# Shaping a nanobody against a Streptomyces glycosyl hydrolase

The target is a glycosyl hydrolase from an unclassified Streptomyces: MVAAAKAAAAAGTNYIGNDSLLGLGVMHIQDGVYTQGSYDAVLPADSYTNGVFGWANAAGWYLGPGYCSAQLRSDDGGVTWHPQNPNLGPGQHFIGSTTDYVVAMYRC

The starting nanobody, numbered sequentially along its chain: QVQLVESGGGLVQAGGSLRLSCAASGRTDPVKAMGWFRQAPGKEREFVAAIKLGSGNTYYADSVKGRFTISRDNAKNTVYLQMNSLKPEDTAVYYCAASNMRSGPRREDRYFYWGQGTQVTVSS

Backbone model:
Amino acid sequence: MVAAAKAAAAAGTNYIGNDSLLGLGVMHIQDGVYTQGSYDAVLPADSYTNGVFGWANAAGWYLGPGYCSAQLRSDDGGVTWHPQNPNLGPGQHFIGSTTDYVVAMYRC
Amino acid sequence: QVQLVESGGGLVQAGGSLRLSCAASGRTDPVKAMGWFRQAPGKEREFVAAIKLGSGNTYYADSVKGRFTISRDNAKNTVYLQMNSLKPEDTAVYYCAASNMRSGPRREDRYFYWGQGTQVTVSS
């Protein structure tokens, strides 16, 4: 399996990358409008919201019942990454509009 | 949470061999990769070797290729680092590490869990 592609973050934007083999529910923010449901799209394995959807800003990700995530955060456009403990359980997980994440979803 | 315990370090003559072991326990998380890093006094910690537990793919630092081999047991709870043709410059504390990520197995910043380290000393 090829490692997830490195994505460059432009100023004022972010992305979520999906490091799992499963589709990841992701939430968009555009013009101050947040998701009305649990999520706005399903991010395919090994892809990024700014790549496959062209999103300038992602608001977070959604985990359905029985799913958890491990995540890495970058505050410098993907140059360095920080493992985020503890892992997260079901529900919506909101992030800052200029913070990048890579998420590995798994059954728990 | 994942706990990692290294063993097998010690003192060895140049040209000799050692086998390091790393046992993982407490596995409430799906570990996707395990690796070895090392730190010599006064230097930054550096990547040595990694294995992706799903695919079995292995990765090595250039300085150890052909001399070191990373492997895992059939139960996938233990990884090994076979170190052959050891040189004085291999002297370091060796750390086992585990990641919940499939991507970037060479990167220190992908690893969520770290062992305490085991000393390897290679005398000339």

Nothing here is measured; every structure and outcome is a computed prediction.

## CDR1 and the later part of CDR3

Q: Which better describes the design with the binder swaps D29H and F112G: a stronger predicted binder than the starting nanobody, our current lead, or a weaker one?

A: A much weaker one, as modelled. The binder's F112 rests against target A70, L72 and P83, whereas glycine only grazes P83. Binder position 29 trades a hydrogen bond to target N87 for one to the backbone of the target's R107, and the nanobody shifts. Losing the ring probably uncovers a nonpolar patch, though either swap could be responsible.

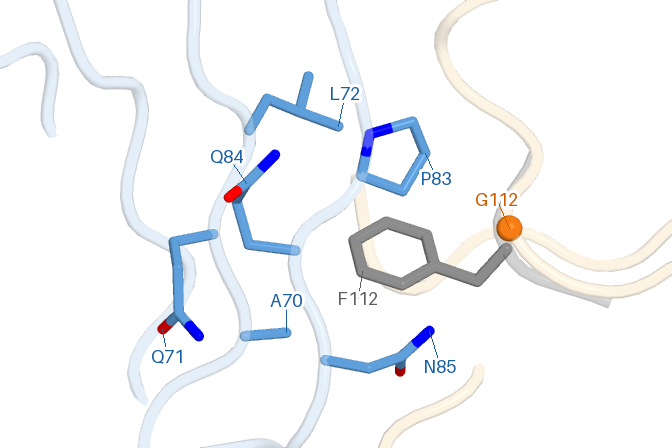
F112G, with the old side chain in gray, the new residue in orange and target residues including A70, L72 and P83 in blue. In every panel, a dashed line is a polar contact in that particular model; the description keeps to bonds found in a majority of the models.

Q: I'm curious: does R107I in the binder leave the target bound more firmly in the prediction?

A: No, it is predicted to be held far less firmly. The binder's R107 hydrogen-bonds to the backbone of target V79. Isoleucine's side chain cannot do this, which may be why no reliable binding arrangement emerges.

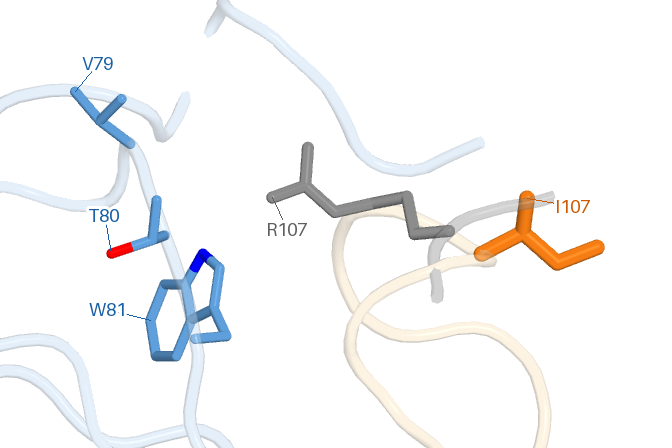
R107I beside target V79, T80 and W81.

Q: Is the nanobody expected to bind better with R102Y and R107V?

A: No, it is expected to bind much worse. The binder's R102 forms a salt bridge with target D46, hydrogen-bonds to D19 and S20, and lies against D19 and L21. The swaps remove two positive charges, but the design's placement is too uncertain to trace their separate effects.

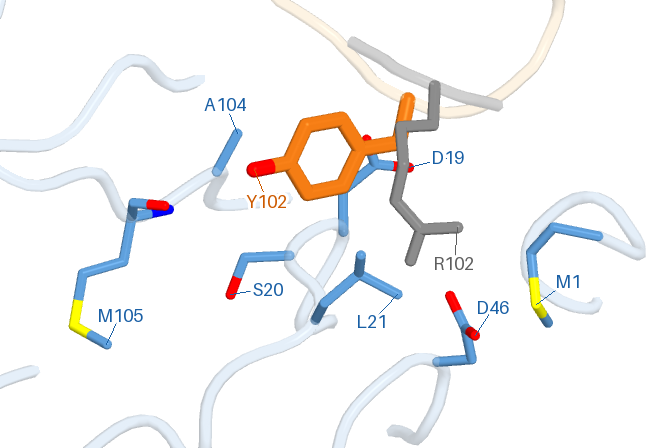
R102Y, overlaid on the current lead's pose, near target D19, S20, L21 and D46.

## CDR1 and the start of CDR3

Q: Is the D29I design likely to gain or lose affinity?

A: Likely to lose a great deal. The binder's D29 hydrogen-bonds to target N87, while isoleucine merely brushes N87 and Y106. A faint nonpolar contact appears to be a poor substitute for that bond.

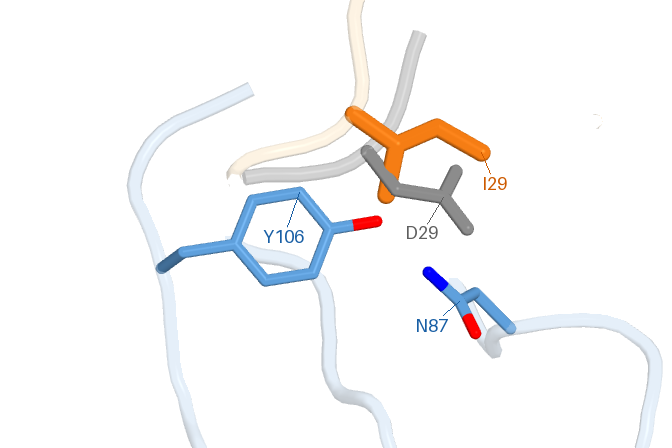
D29I beside target N87 and Y106.

Q: Do D29Y and R110N make a stronger or a weaker predicted binder than the current lead?

A: A far weaker one, by prediction. The swaps remove the aspartate that bonds to target N87 and shorten the side chain lying along target L72 and W81. Either loss could matter, and there is no dependable structure to distinguish them.

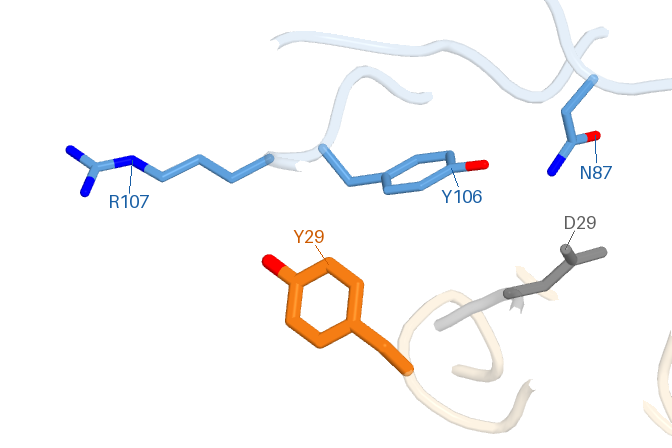
D29Y, overlaid on the current lead's pose, near target N87, Y106 and R107.

Q: Would you expect P30R with G104V to hold the target more firmly?

A: No, the computed hold is much looser, with no settled position on the target. In the current lead, P30 sits against target Y106 and G104 makes no lasting contact. Proline restricts a backbone and glycine permits unusual turns, so either swap might disturb a loop's shape.

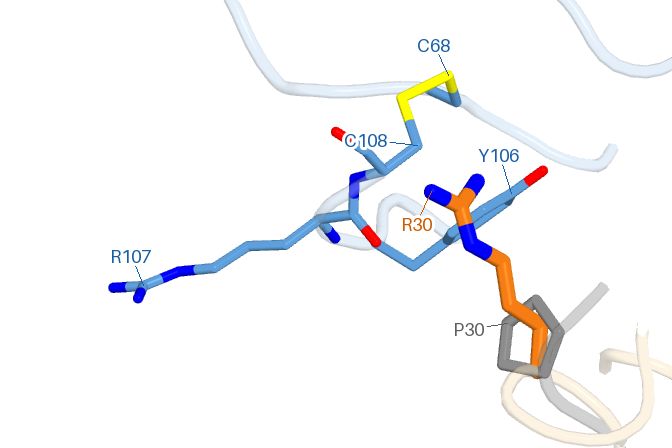
P30R, overlaid on the current lead's pose, near target C68, Y106, R107 and C108.

Q: Does modelled binding improve with D29E and S103Y?

A: No, modelled binding is far worse. The binder's S103 hydrogen-bonds to target D19 through both backbone and side chain. Tyrosine may be too large for that arrangement, and glutamate at position 29 may overreach target N87, but the new contacts are unresolved.

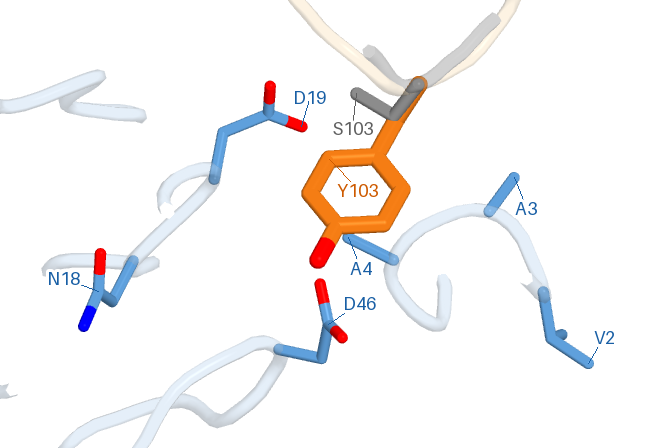
S103Y, overlaid on the current lead's pose, near target V2, N18, D19 and D46.

Q: Assess the binder swap R102V: is affinity likely to rise or fall?

A: Likely to fall sharply. Valine is short and uncharged, so it cannot reproduce arginine's salt bridge to target D46 or its side-chain bonds to the backbone of D19 and S20. That plausibly explains why the design finds no convincing fit.

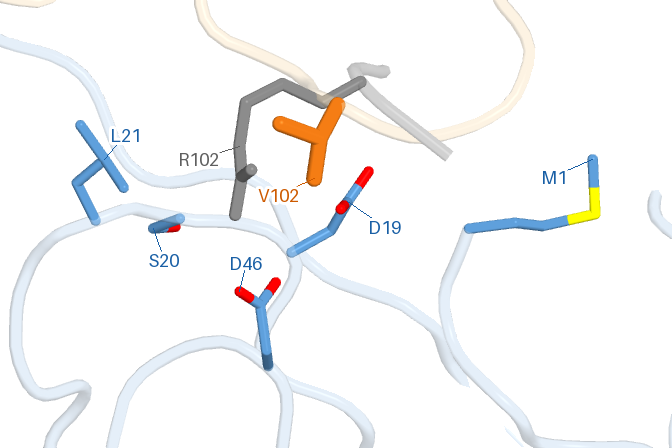
R102V among target D19, S20, L21 and D46.

Q: Which describes the prediction for P30V with M101K: stronger than the current lead, or weaker?

A: The prediction is much weaker, and the binding geometry is unclear. The binder's M101 nestles among target D19, A70, Q71, L72, V102 and A104. A lysine charge could be costly in this largely nonpolar site, but the design also loses the proline against target Y106.

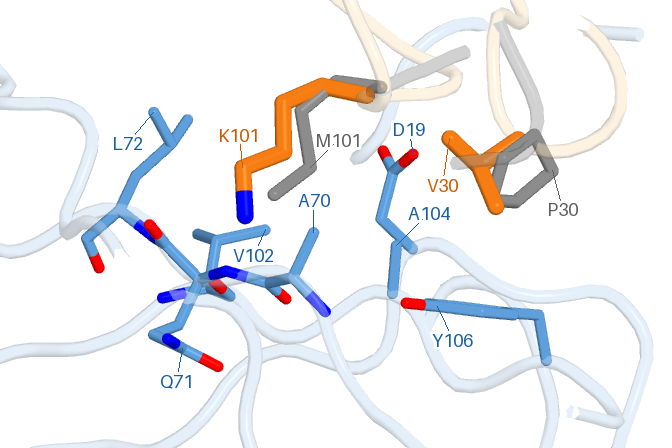
M101K and P30V, overlaid on the current lead's pose, near target L72, V102, A104 and Y106.

Q: I wonder about P30V alone: is the target predicted to be bound more firmly?

A: No, the predicted grip is far weaker. This swap is enough to unsettle the complex, so the previous design says little about M101K. Valine is nonpolar too, suggesting that proline's ring shape or rigidity is what matters beside target Y106.

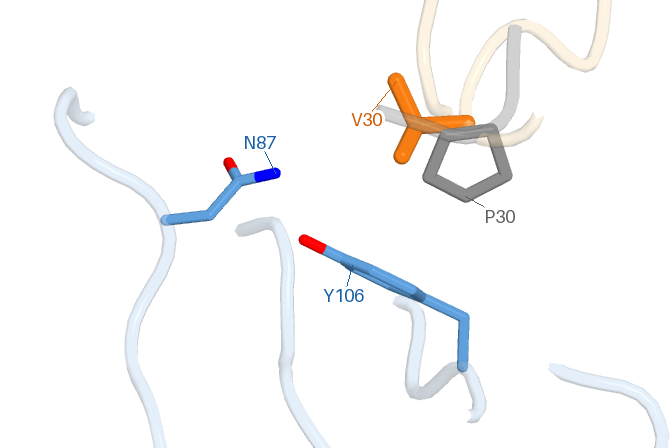
P30V beside target N87 and Y106.

Q: Should we expect better binding from R102Y by itself?

A: No, expect much worse, even with the binder's R107 intact. No trustworthy arrangement appears. Tyrosine offers bulk and a hydroxyl, but presumably cannot replace a positive group that reaches target D46 while bonding to nearby backbone.

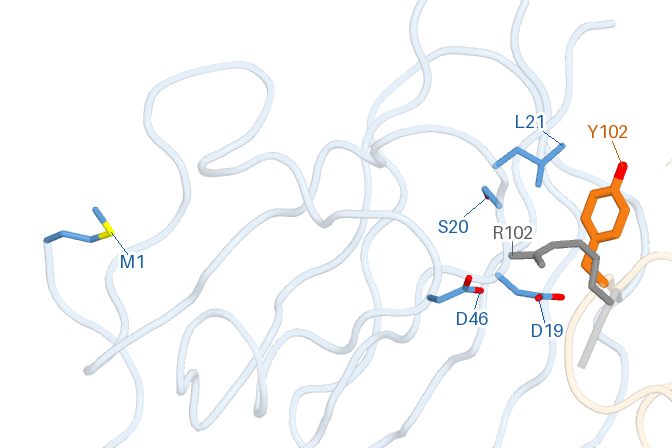
R102Y among target D19, S20, L21 and D46.

## CDR2 and the patch around target L72

Q: Judge whether G54S with R110W is likely to gain or lose affinity.

A: Likely to gain, and this design becomes the current lead. The binder's W110 keeps arginine's contacts with target L72 and W81 and adds the target's V102. Its broad ring probably covers this nonpolar surface better. Binder position 54, in CDR2, has no stable target contact before or after, but neither swap is tested alone. Both carry forward.

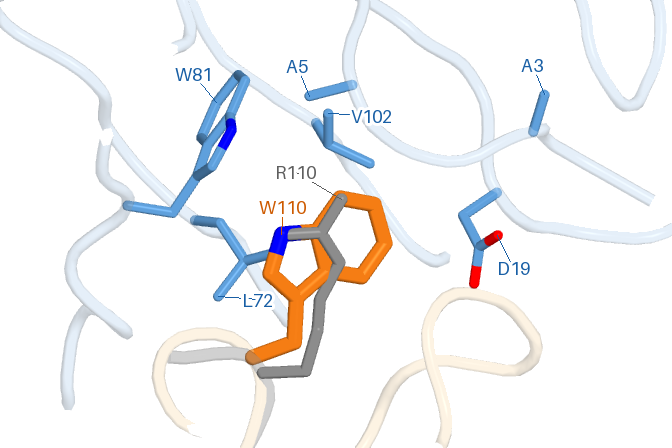
R110W against target L72, W81 and V102.

Q: Does adding Y111I and F112L give a stronger or a weaker modelled binder?

A: A much weaker modelled binder, without a well-defined placement. In the current lead, F112 contacts target A70, Q71, L72 and P83, while Y111 only skims P83. Leucine may cover the patch less fully, or losing the tyrosine may alter the loop.

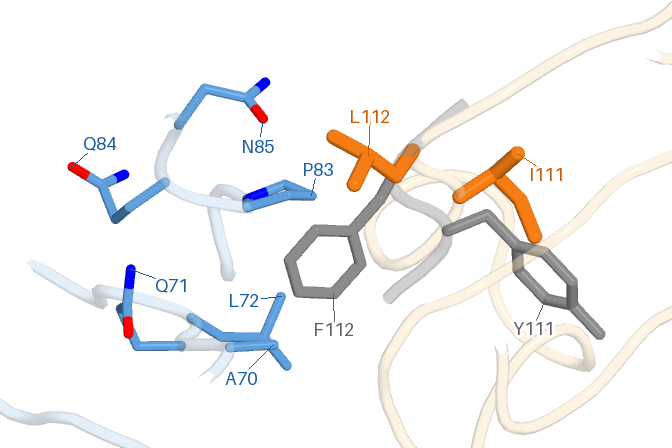
F112L and Y111I near target A70, Q71, L72 and P83.

## Along CDR3

Q: I'd welcome your view: does N100Q give a firmer predicted hold than the current lead?

A: Yes, the predicted hold is firmer, and N100Q joins G54S and R110W in the current lead. Glutamine stays against target A70 and adds a hydrogen bond to N87, although the binder's M101 loses its own contact with A70. One extra methylene seems to bring the amide within bonding reach.

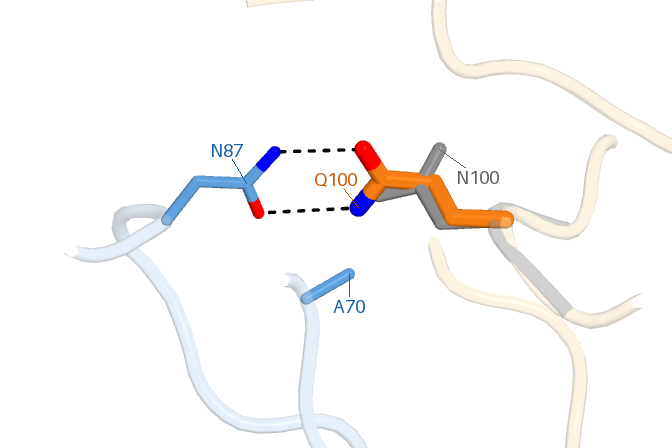
N100Q beside target A70 and N87.

Q: Is computed binding better with Q100L and R102L?

A: No, computed binding is far worse. The binder's L100 still meets target A70 but drops the bond to N87. Its L102 lies against target D19, S20 and L21 and keeps the bond from its own backbone to D19, yet loses the side-chain hydrogen bond and the D46 salt bridge. Elsewhere, binder Y113 gains a bond to target N85, and binder M101 trades target V102 for A70. The new contacts apparently cannot repay the polar losses.

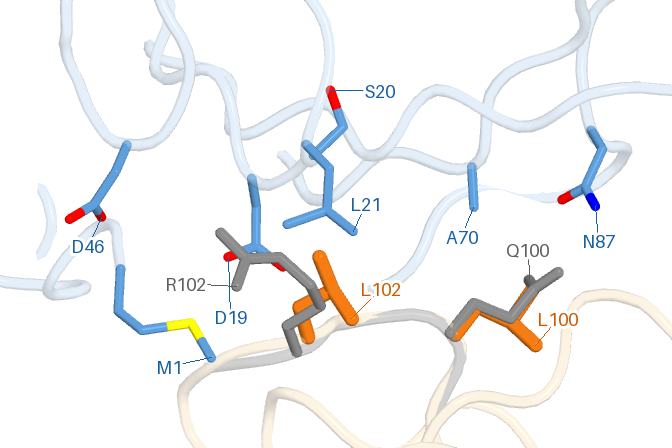
R102L and Q100L near target D19, D46, A70 and N87.

Q: Weigh up D109E with Y113L: a likely gain in affinity, or a loss?

A: Likely a large loss. The binder's D109 leans on target W81 and bonds to its backbone, whereas glutamate makes only glancing contact with L72, W81 and P83. Binder position 113 loses its light touch on target N85. Binder R107 also loses its bond to target V79, F112 leaves target A70, and M101 exchanges target V102 for A70. With charge unchanged, the longer acid may be displacing the loop, though Y113L could contribute.

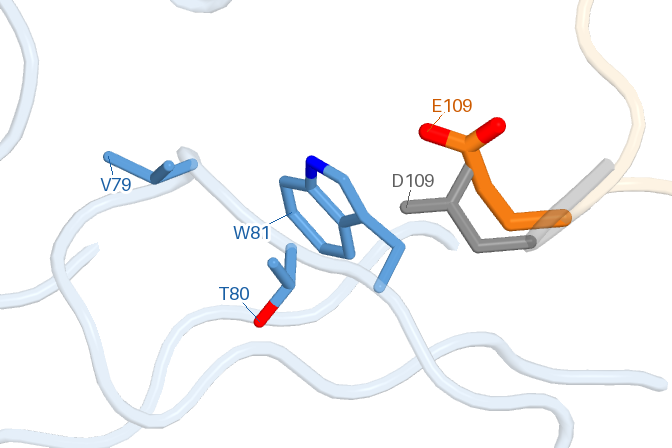
D109E beside target V79, T80 and W81.

Q: With M101F and S103P, is the design predicted to be stronger or weaker than the current lead?

A: It is predicted to be far weaker, and cannot be placed reliably. A rigid phenylalanine may not fit where flexible methionine sits among target L72, V102 and A104. Proline has neither serine's hydroxyl nor its backbone NH to offer target D19. Either could explain the drop.

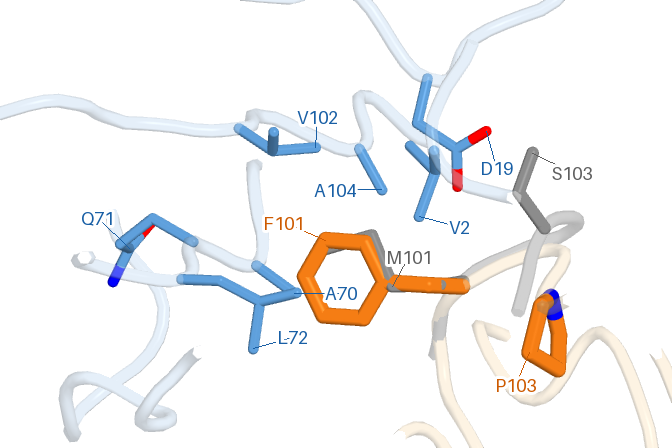
M101F and S103P near target D19, L72, V102 and A104.

## The whole interface

The best design carries G54S, N100Q and R110W, and is predicted to bind far better than the starting nanobody, with a confidently modelled interface.

Its sequence: QVQLVESGGGLVQAGGSLRLSCAASGRTDPVKAMGWFRQAPGKEREFVAAIKLSSGNTYYADSVKGRFTISRDNAKNTVYLQMNSLKPEDTAVYYCAASQMRSGPRREDWYFYWGQGTQVTVSS

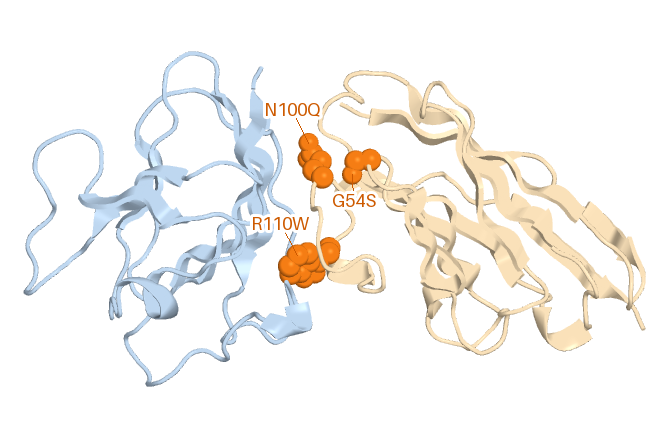
The final complex, with the target in pale blue, the binder in pale orange and the G54S, N100Q and R110W side chains as orange spheres.

The predictions favor a binder whose CDR3 covers the nonpolar surface around target L72, using a flexible methionine at binder position 101 and aromatic rings at 110 and 112. The tryptophan's benefit is seen only alongside G54S.

Around that core, they favor polar side chains of suitable reach. The binder's Q100 bonds to target N87, its R102 pairs with target D46, and its small S103 engages target D19. Its R107 and D109 hold the target backbone at V79 and W81. In CDR1, the predictions favor keeping D29, along with P30 against target Y106.

The clearest swaps to avoid, each unfavorable alone, are D29I, P30V, R102V, R102Y and R107I. Shrinking binder F112, lengthening D109 and replacing M101 or S103 also look risky, though that evidence comes from paired swaps. Overall, the predictions favor extending a side chain toward a new contact while keeping the salt bridge and the hydrogen bonds to the target's backbone.